Engineer: The target is a heme-binding protein from Oceanospirillaceae, possibly just one domain of it: MNHLTSQQVKNMLLRAEEKAAEINVFASICIVDAGGHLLGFSRMDNAAPGPVEVSQRKAVTSALFRRESGAFGKVARERPLTGIELSNGGLALFNGGLPISCQGIALGGIGVAGGTADEDLEIARYALEVLG

The starting binder is a nanobody: QVQLQESGGGLVQPGGSLRLSCAASGSTFSDYAMGWYRQAPGKQREQVATINIVGQTFYADSVKGRFTISRDNAKNTVYLQMNSLKPEDTAVYYCNAKRQRGWGDSEESWGQGTQVTVSS

Co-folded model of the target and the binder:
Amino acid sequence: MNHLTSQQVKNMLLRAEEKAAEINVFASICIVDAGGHLLGFSRMDNAAPGPVEVSQRKAVTSALFRRESGAFGKVARERPLTGIELSNGGLALFNGGLPISCQGIALGGIGVAGGTADEDLEIARYALEVLG
Amino acid sequence: QVQLQESGGGLVQPGGSLRLSCAASGSTFSDYAMGWYRQAPGKQREQVATINIVGQTFYADSVKGRFTISRDNAKNTVYLQMNSLKPEDTAVYYCNAKRQRGWGDSEESWGQGTQVTVSS
Repeated sequence: MNHLTSQQVKNMLLRAEEKAAEINVFASICIVDAGGHLLGFSRMDNAAPGPVEVSQRKAVTSALFRRESGAFGKVARERPLTGIELSNGGLALFNGGLPISCQGIALGGIGVAGGTADEDLEIARYALEVLG
Repeated sequence: QVQLQESGGGLVQPGGSLRLSCAASGSTFSDYAMGWYRQAPGKQREQVATINIVGQTFYADSVKGRFTISRDNAKNTVYLQMNSLKPEDTAVYYCNAKRQRGWGDSEESWGQGTQVTVSS
């Protein structure tokens, strides 16, 4: 697998919405390719507007740095990398973004926003399960 | 801040039924997702059933087909109908209410719990 298919993106978005509804989170979910370009997006009914862009920044962060957005945030605080969040059109340096890979090949990123940062991460992890 | 009062627990024989109720006091009950959780001695608290603000329901695999969660927003009450009870259902059952207060922030309240004991 060298790229995400449209059907894989649709399936991940549906799984994310299912988990979000289960835990009473009304989320925005964004999936991008390995270069950070949009592949798919869903805004659930009742989702707040501010998290729309946050989900996109989490997905981009995770795709471009090949790390969980929260884990990269920890690195940025500890080295420090003050100001890095201004790069790449803006990065989100907290939980809710996950890299997408297959057998060591970077495929993209997913970002979830709308709940607490830990809830967003739970939703993102559940969505990725559809890829096996 | 919502306050929760559970009732309906007790001792029941295997195969029997109980109906738990959780009354909420406070305005805006319809804004809360409601749930039932349980904790047996020496175990972690686990989700049993939840119902979100749009009425979708979710169940733990161990209770699917036997338990039904429902809500009555007019009475500020959530219910758990428990049928075909088994000894492994023995636990303290807690009512939970959760609401978003804004992006990234949530309000969560717990009841004090009601004991359910299933034994022959």

How does it sit?

Analyst: Every structure and outcome here comes from computer prediction, not laboratory measurement. Numbering runs sequentially along each chain. In the binder's CDR1, Ala33 rests on target Asn24. In CDR2, Asn52 touches target Asn24 and hydrogen-bonds to the backbone of Ala21, Ile53 meets target Phe26, and Phe58 covers the target's helical Ala21 and Glu22. In CDR3, Lys98 forms a salt bridge with target Glu119, Gln100 bonds to target Gly114's backbone, and Trp103 lies against target Pro51, Val54, Phe94 and Gly114.

Engineer: Taking the best design so far as the parent, characterise the effect of swapping isoleucine 53 to serine and phenylalanine 58 to asparagine.

Analyst: Unfavourable: predicted binding suffers. The variant has no reliable pose. Both swaps put smaller polar groups where hydrophobic ones cover target Phe26, Ala21 and Glu22, so lost packing is a plausible cause.

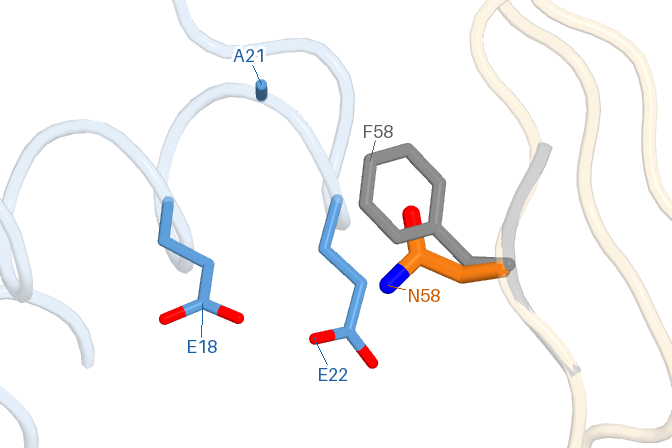
Phenylalanine 58 to asparagine, overlaid on the parent's pose near target Glu18, Ala21 and Glu22, with the old side chain gray, the new orange and target residues blue. In every panel, a dashed line is a polar contact in that particular model; a bond that most other predictions lack is treated as absent in the text.

Engineer: Is binding better after phenylalanine 58 to tyrosine and glycine 104 to alanine, or not?

Analyst: Not better: it's predicted to be worse, and the placement is uncertain. Tyrosine adds a hydroxyl to the ring covering target Ala21 and Glu22, while alanine adds a methyl where glycine skims target Gly114, Gly115 and Thr116. Either could be responsible.

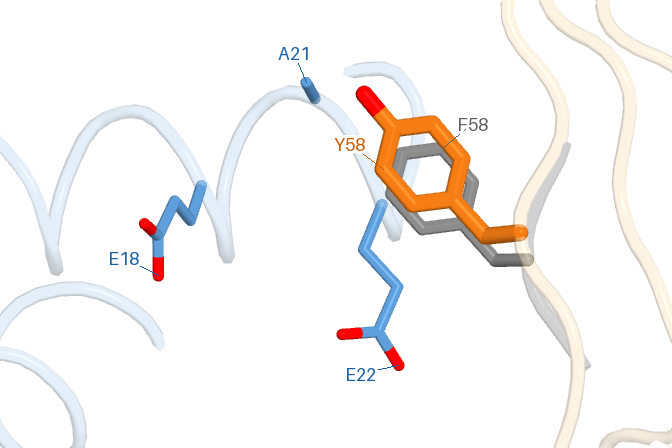
Phenylalanine 58 to tyrosine, beside target Glu18, Ala21 and Glu22.

Engineer: Do valine 54 to glycine and tryptophan 103 to phenylalanine bring about stronger binding than the parent's?

Analyst: No, modelled binding weakens, with no dependable pose. The binder's valine only grazes target Asn46, but the tryptophan spans a largely hydrophobic patch around target Phe94. A smaller ring may cover that poorly, and glycine may also loosen CDR2.

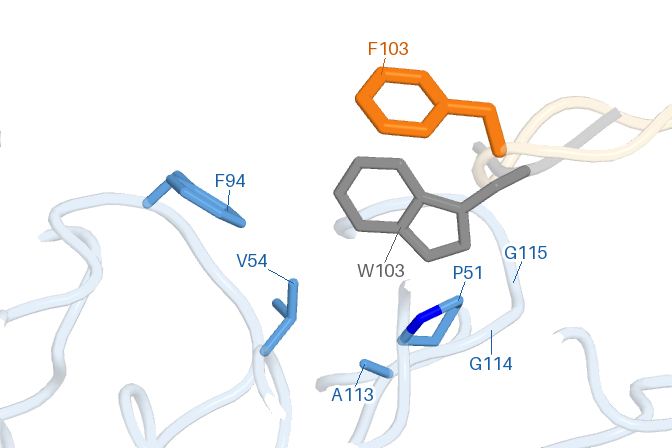
Tryptophan 103 to phenylalanine, among target Pro51, Val54, Phe94 and Gly114.

Engineer: After alanine 33 to glycine and valine 54 to leucine, does binding go down?

Analyst: No, it's predicted to go up sharply. Glycine eases away from target Asn24, and the longer leucine reaches target Phe26, a good partner for a hydrocarbon chain. Binder Asn52 also meets Phe26, binder Thr50 bonds to target Glu22's backbone, and binder Ile53's backbone bonds to Asn24. The loops seem to seat better, though neither swap can take sole credit. This variant becomes the parent.

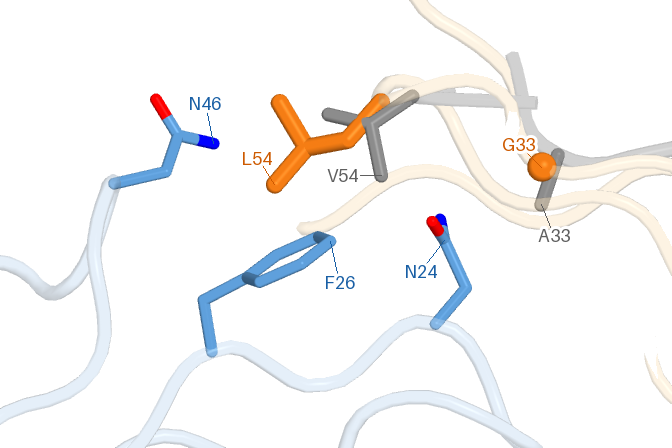
Valine 54 to leucine and alanine 33 to glycine, near target Asn24, Phe26 and Asn46.

Engineer: How's binding affected by isoleucine 53 to serine and tryptophan 103 to serine?

Analyst: Negatively, in the prediction. Binder Ser53 keeps the backbone bond to target Asn24 but leaves Phe26. Binder Ser103 makes no lasting contact where tryptophan covers target Pro51, Val54 and Phe94, and binder Lys98 loses its bond to target Ile23's backbone. Serine is probably too small and polar for these surfaces.

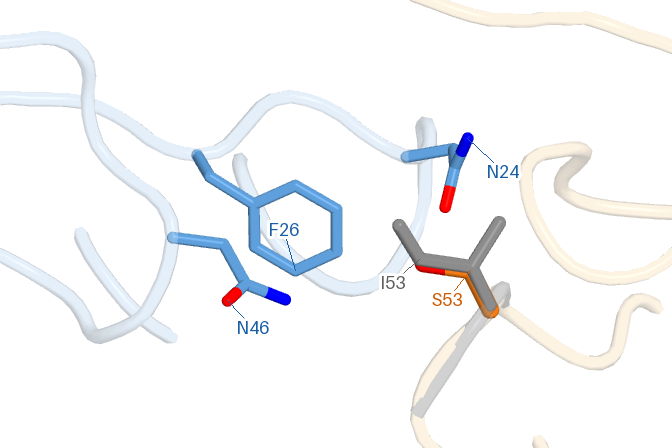
Isoleucine 53 to serine, near target Asn24, Phe26 and Asn46.

Engineer: What's the effect of phenylalanine 58 to tyrosine with glutamine 100 to asparagine?

Analyst: Unfavourable: computed binding suffers. Tyrosine covers target Ala21 and Glu22 just as phenylalanine does. The shorter amide at binder position 100 bonds to the backbone of target Asn24 instead of Gly114. That exchange doesn't clearly explain the decline.

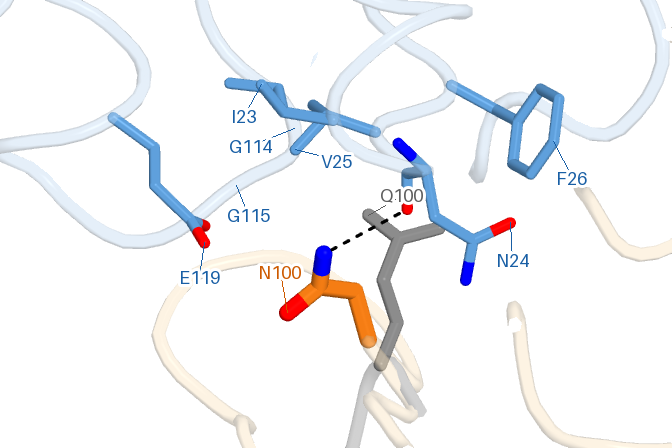
Glutamine 100 to asparagine, with target Asn24, Phe26, Gly114 and Glu119.

Engineer: Is binding better after glycine 104 to proline?

Analyst: Better, yes, as modelled. Glycine brushes target Gly114, Gly115 and Thr116, whereas proline holds no steady contact. Proline restricts the backbone, so it may steady CDR3 beside Trp103. Elsewhere, binder Met34's backbone gains a bond to target Asn24, and binder Thr50 bonds to target Ala21's backbone and touches Asn24. Binder Asn52 gives up those same contacts, and binder Gln47 loses a bond to target Glu22. The proline is carried forward.

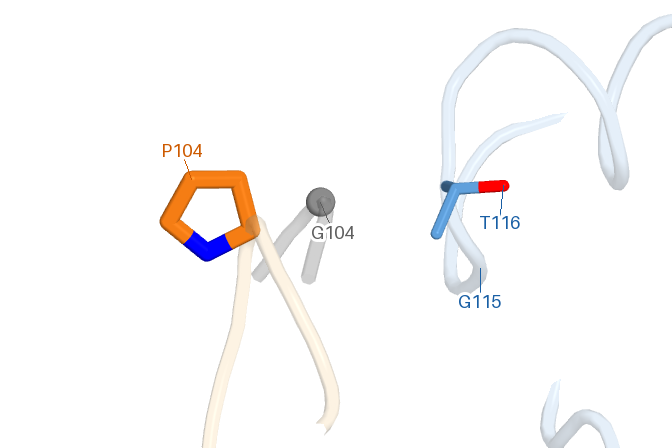
Glycine 104 to proline, near target Gly115 and Thr116.

Engineer: Does threonine 50 to phenylalanine give stronger binding than the parent's?

Analyst: No, predicted binding weakens greatly. The ring still touches target Asn24 but has no hydroxyl to bond to Ala21's backbone. Binder Met34's bond to Asn24 goes too, and new bonds to Asn24 from binder Gln47 and Lys98 don't compensate. This spot appears to need something small that can hydrogen-bond.

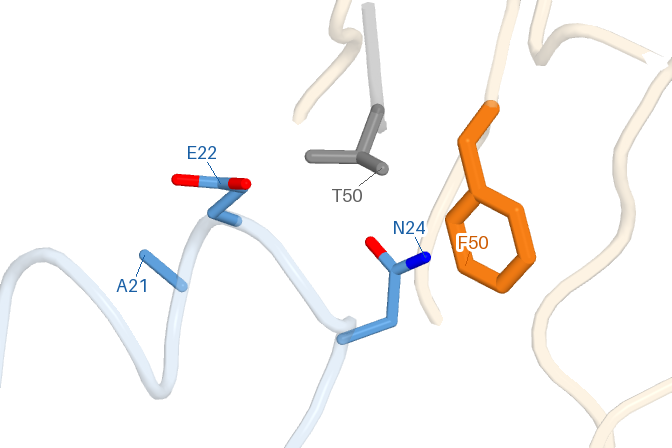
Threonine 50 to phenylalanine, beside target Ala21, Glu22 and Asn24.

Engineer: With asparagine 52 to proline and isoleucine 53 to methionine, does binding drop?

Analyst: Yes, it's expected to drop. Proline stays against target Phe26, but methionine shifts from that ring to target Asn46. Binder Leu54 loses target Phe26 and Asp45, and the bonding around target Asn24 rearranges. Poorer cover of Phe26 is a likely cost.

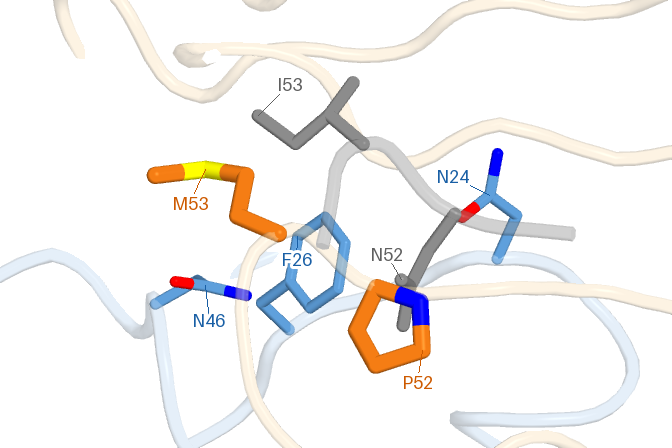
Isoleucine 53 to methionine and asparagine 52 to proline, near target Asn24, Phe26 and Asn46.

Engineer: How do phenylalanine 58 to valine and glutamine 100 to serine affect binding?

Analyst: Positively, by the prediction. Valine keeps target Ala21 and Glu22 while releasing Glu18. Serine gives up glutamine's contact with target Phe26 and its bond to Asn24's backbone, and makes no steady replacement. Binder Trp103 gains target Val54, while binder Thr50 and Leu54 each shed a contact. Smaller side chains may let the rest settle, but the contacts offer no clear explanation. Both swaps enter the parent.

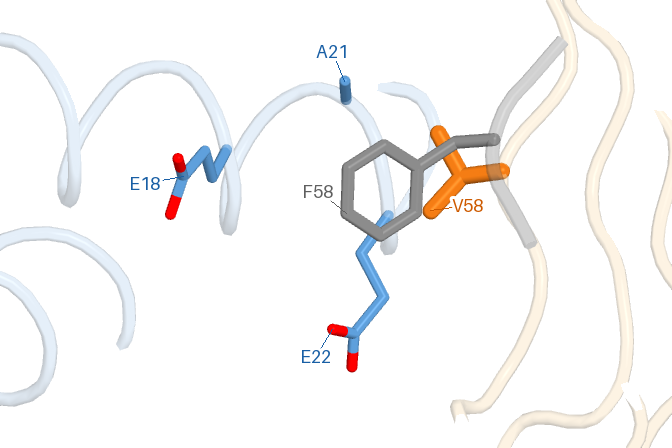
Phenylalanine 58 to valine, beside target Glu18, Ala21 and Glu22.

Engineer: Characterise the effect of glycine 33 to leucine.

Analyst: Very unfavourable: predicted binding suffers badly. Leucine presses on target Asn24, which glycine only skims. The binder loses Met34's bond to Asn24, Thr50's bond to target Glu22's backbone and Leu54's contact with target Phe26. This lone swap suggests that bulk here props the loops away from the target.

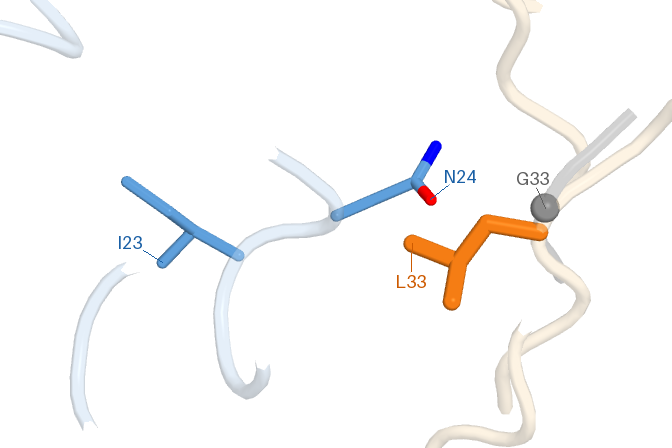
Glycine 33 to leucine, next to target Ile23 and Asn24.

Engineer: Is binding better after serine 100 to asparagine, or not?

Analyst: Not better: the model has it worse. Unlike serine, asparagine bonds to target Gly114's backbone, and binder Asn52, Ile53 and Lys98 gain contacts with target Asn24. However, binder Met34 loses its bond to Asn24 and binder Val58 leaves target Ala21. The added bonds may come at the cost of the overall fit.

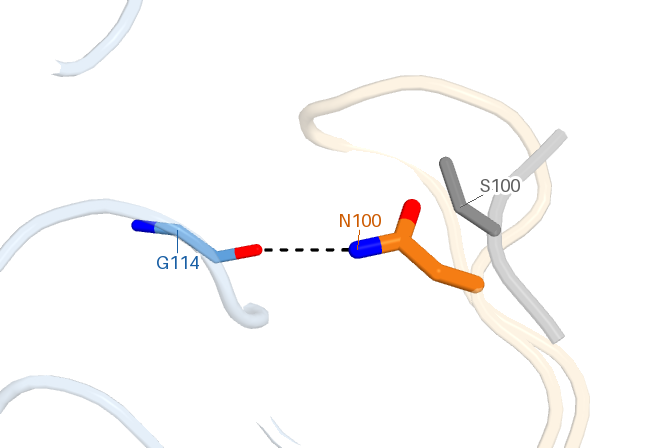
Serine 100 to asparagine, near target Gly114.

Engineer: Do isoleucine 53 to leucine and serine 106 to glycine strengthen binding over the parent's?

Analyst: No, computed binding is much weaker. Leucine still meets target Phe26, and glycine grazes target Thr116 as serine does, so the contacts don't account for it. Altered branching or a more flexible CDR3 could matter.

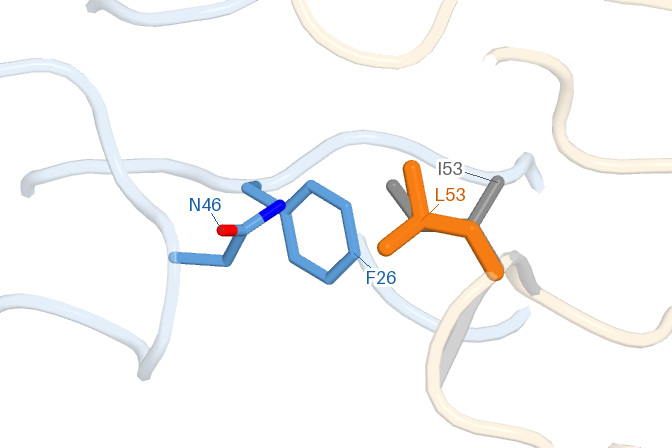
Isoleucine 53 to leucine, near target Phe26 and Asn46.

Engineer: After glycine 33 to proline and valine 58 to tyrosine, does binding go down?

Analyst: Yes, it's predicted to fall steeply. Proline pushes up against target Asn24, tyrosine keeps target Glu22 but loses Ala21, and binder Leu54 leaves target Phe26. That resembles the apparent crowding with leucine at 33, though tyrosine may contribute.

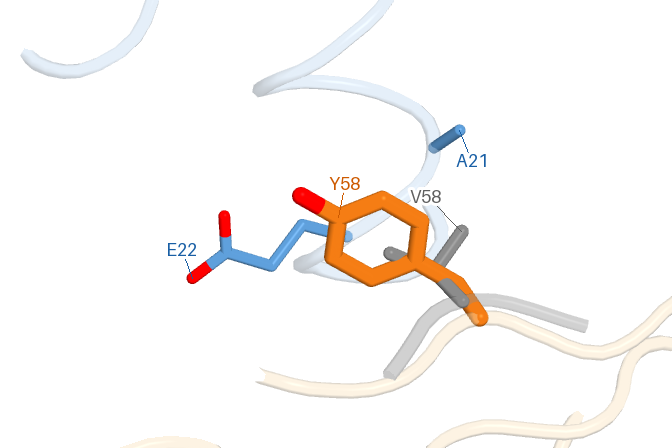
Valine 58 to tyrosine, beside target Ala21 and Glu22.

Engineer: How's binding affected by glycine 33 to arginine and asparagine 52 to leucine?

Analyst: Very negatively in the model, which finds no trustworthy pose. Arginine puts a long, charged chain in the apparently tight space by target Asn24, and leucine removes the amide beside target Phe26. Crowding is plausible, but the swaps can't be separated.

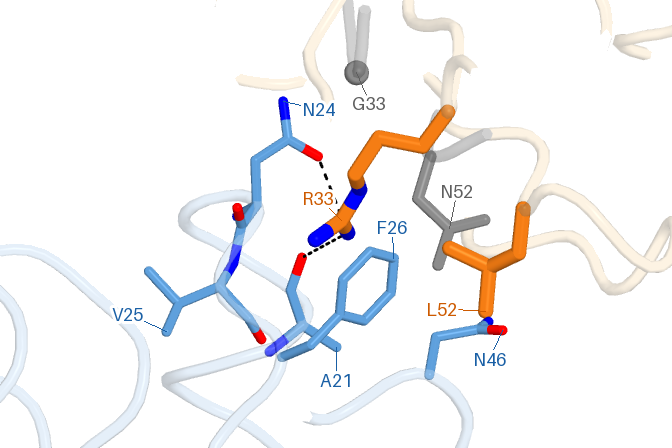
Glycine 33 to arginine and asparagine 52 to leucine, near target Ala21, Asn24 and Phe26.

Engineer: What's the effect of glutamine 56 to lysine with valine 58 to phenylalanine?

Analyst: Neutral: predicted binding is about the same, and the parent stays. Neither residue at binder position 56 holds a contact, and phenylalanine covers target Ala21 and Glu22 as valine does. Binder Gln47 and Asn52 regain bonds to target Glu22 and Ala21 respectively, while binder Met34 loses its bond to target Asn24. Position 58 seems to accept either hydrophobic residue.

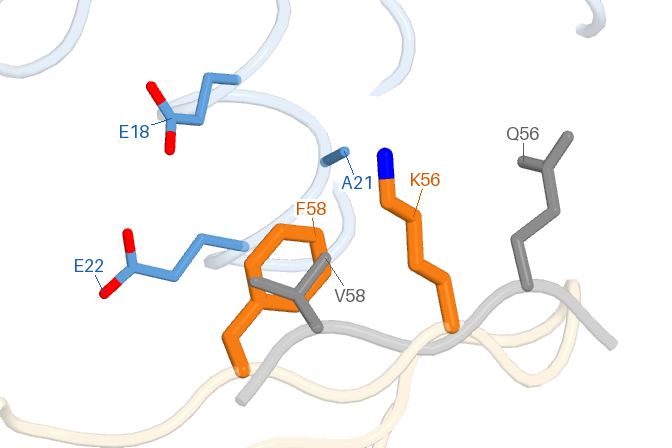
Valine 58 to phenylalanine and glutamine 56 to lysine, with target Glu18, Ala21 and Glu22.

Engineer: Which design is best overall?

Analyst: The one carrying Gly33, Leu54, Val58, Ser100 and Pro104: QVQLQESGGGLVQPGGSLRLSCAASGSTFSDYGMGWYRQAPGKQREQVATINILGQTVYADSVKGRFTISRDNAKNTVYLQMNSLKPEDTAVYYCNAKRSRGWPDSEESWGQGTQVTVSS

It is predicted to bind far better than the start, with a confidently modelled interface.

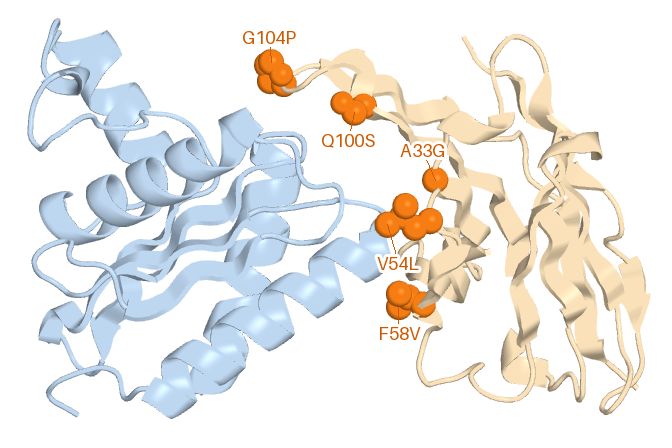
The final complex, with the target pale blue, the binder pale orange and side chains that differ from the start as orange spheres.

Engineer: What does this target want from a binder?

Analyst: The predictions favor two hydrophobic anchors. Binder Ile53 and Leu54, joined by Asn52, gather around target Phe26. Binder Trp103 covers target Pro51, Val54, Phe94 and Gly114 and bonds to Gly115's backbone, with Pro104 possibly steadying it.

Along target Ala21 to Asn24, they favor a close approach. On the binder, that means glycine at 33, Met34's backbone bonding to Asn24, a small hydrogen-bonding threonine at 50, and valine or phenylalanine at 58. Binder Lys98 bonds to target Ile23's backbone and supplies a positive charge for target Glu119, although binder Glu108 leaves a like charge nearby.

The clearest things to avoid on the binder, each isolated by a single swap, are a bulky residue at 33 or 50 and asparagine in place of serine at 100. Replacing Ile53 or Trp103, or putting tyrosine at 58, also fares poorly, though always alongside another swap.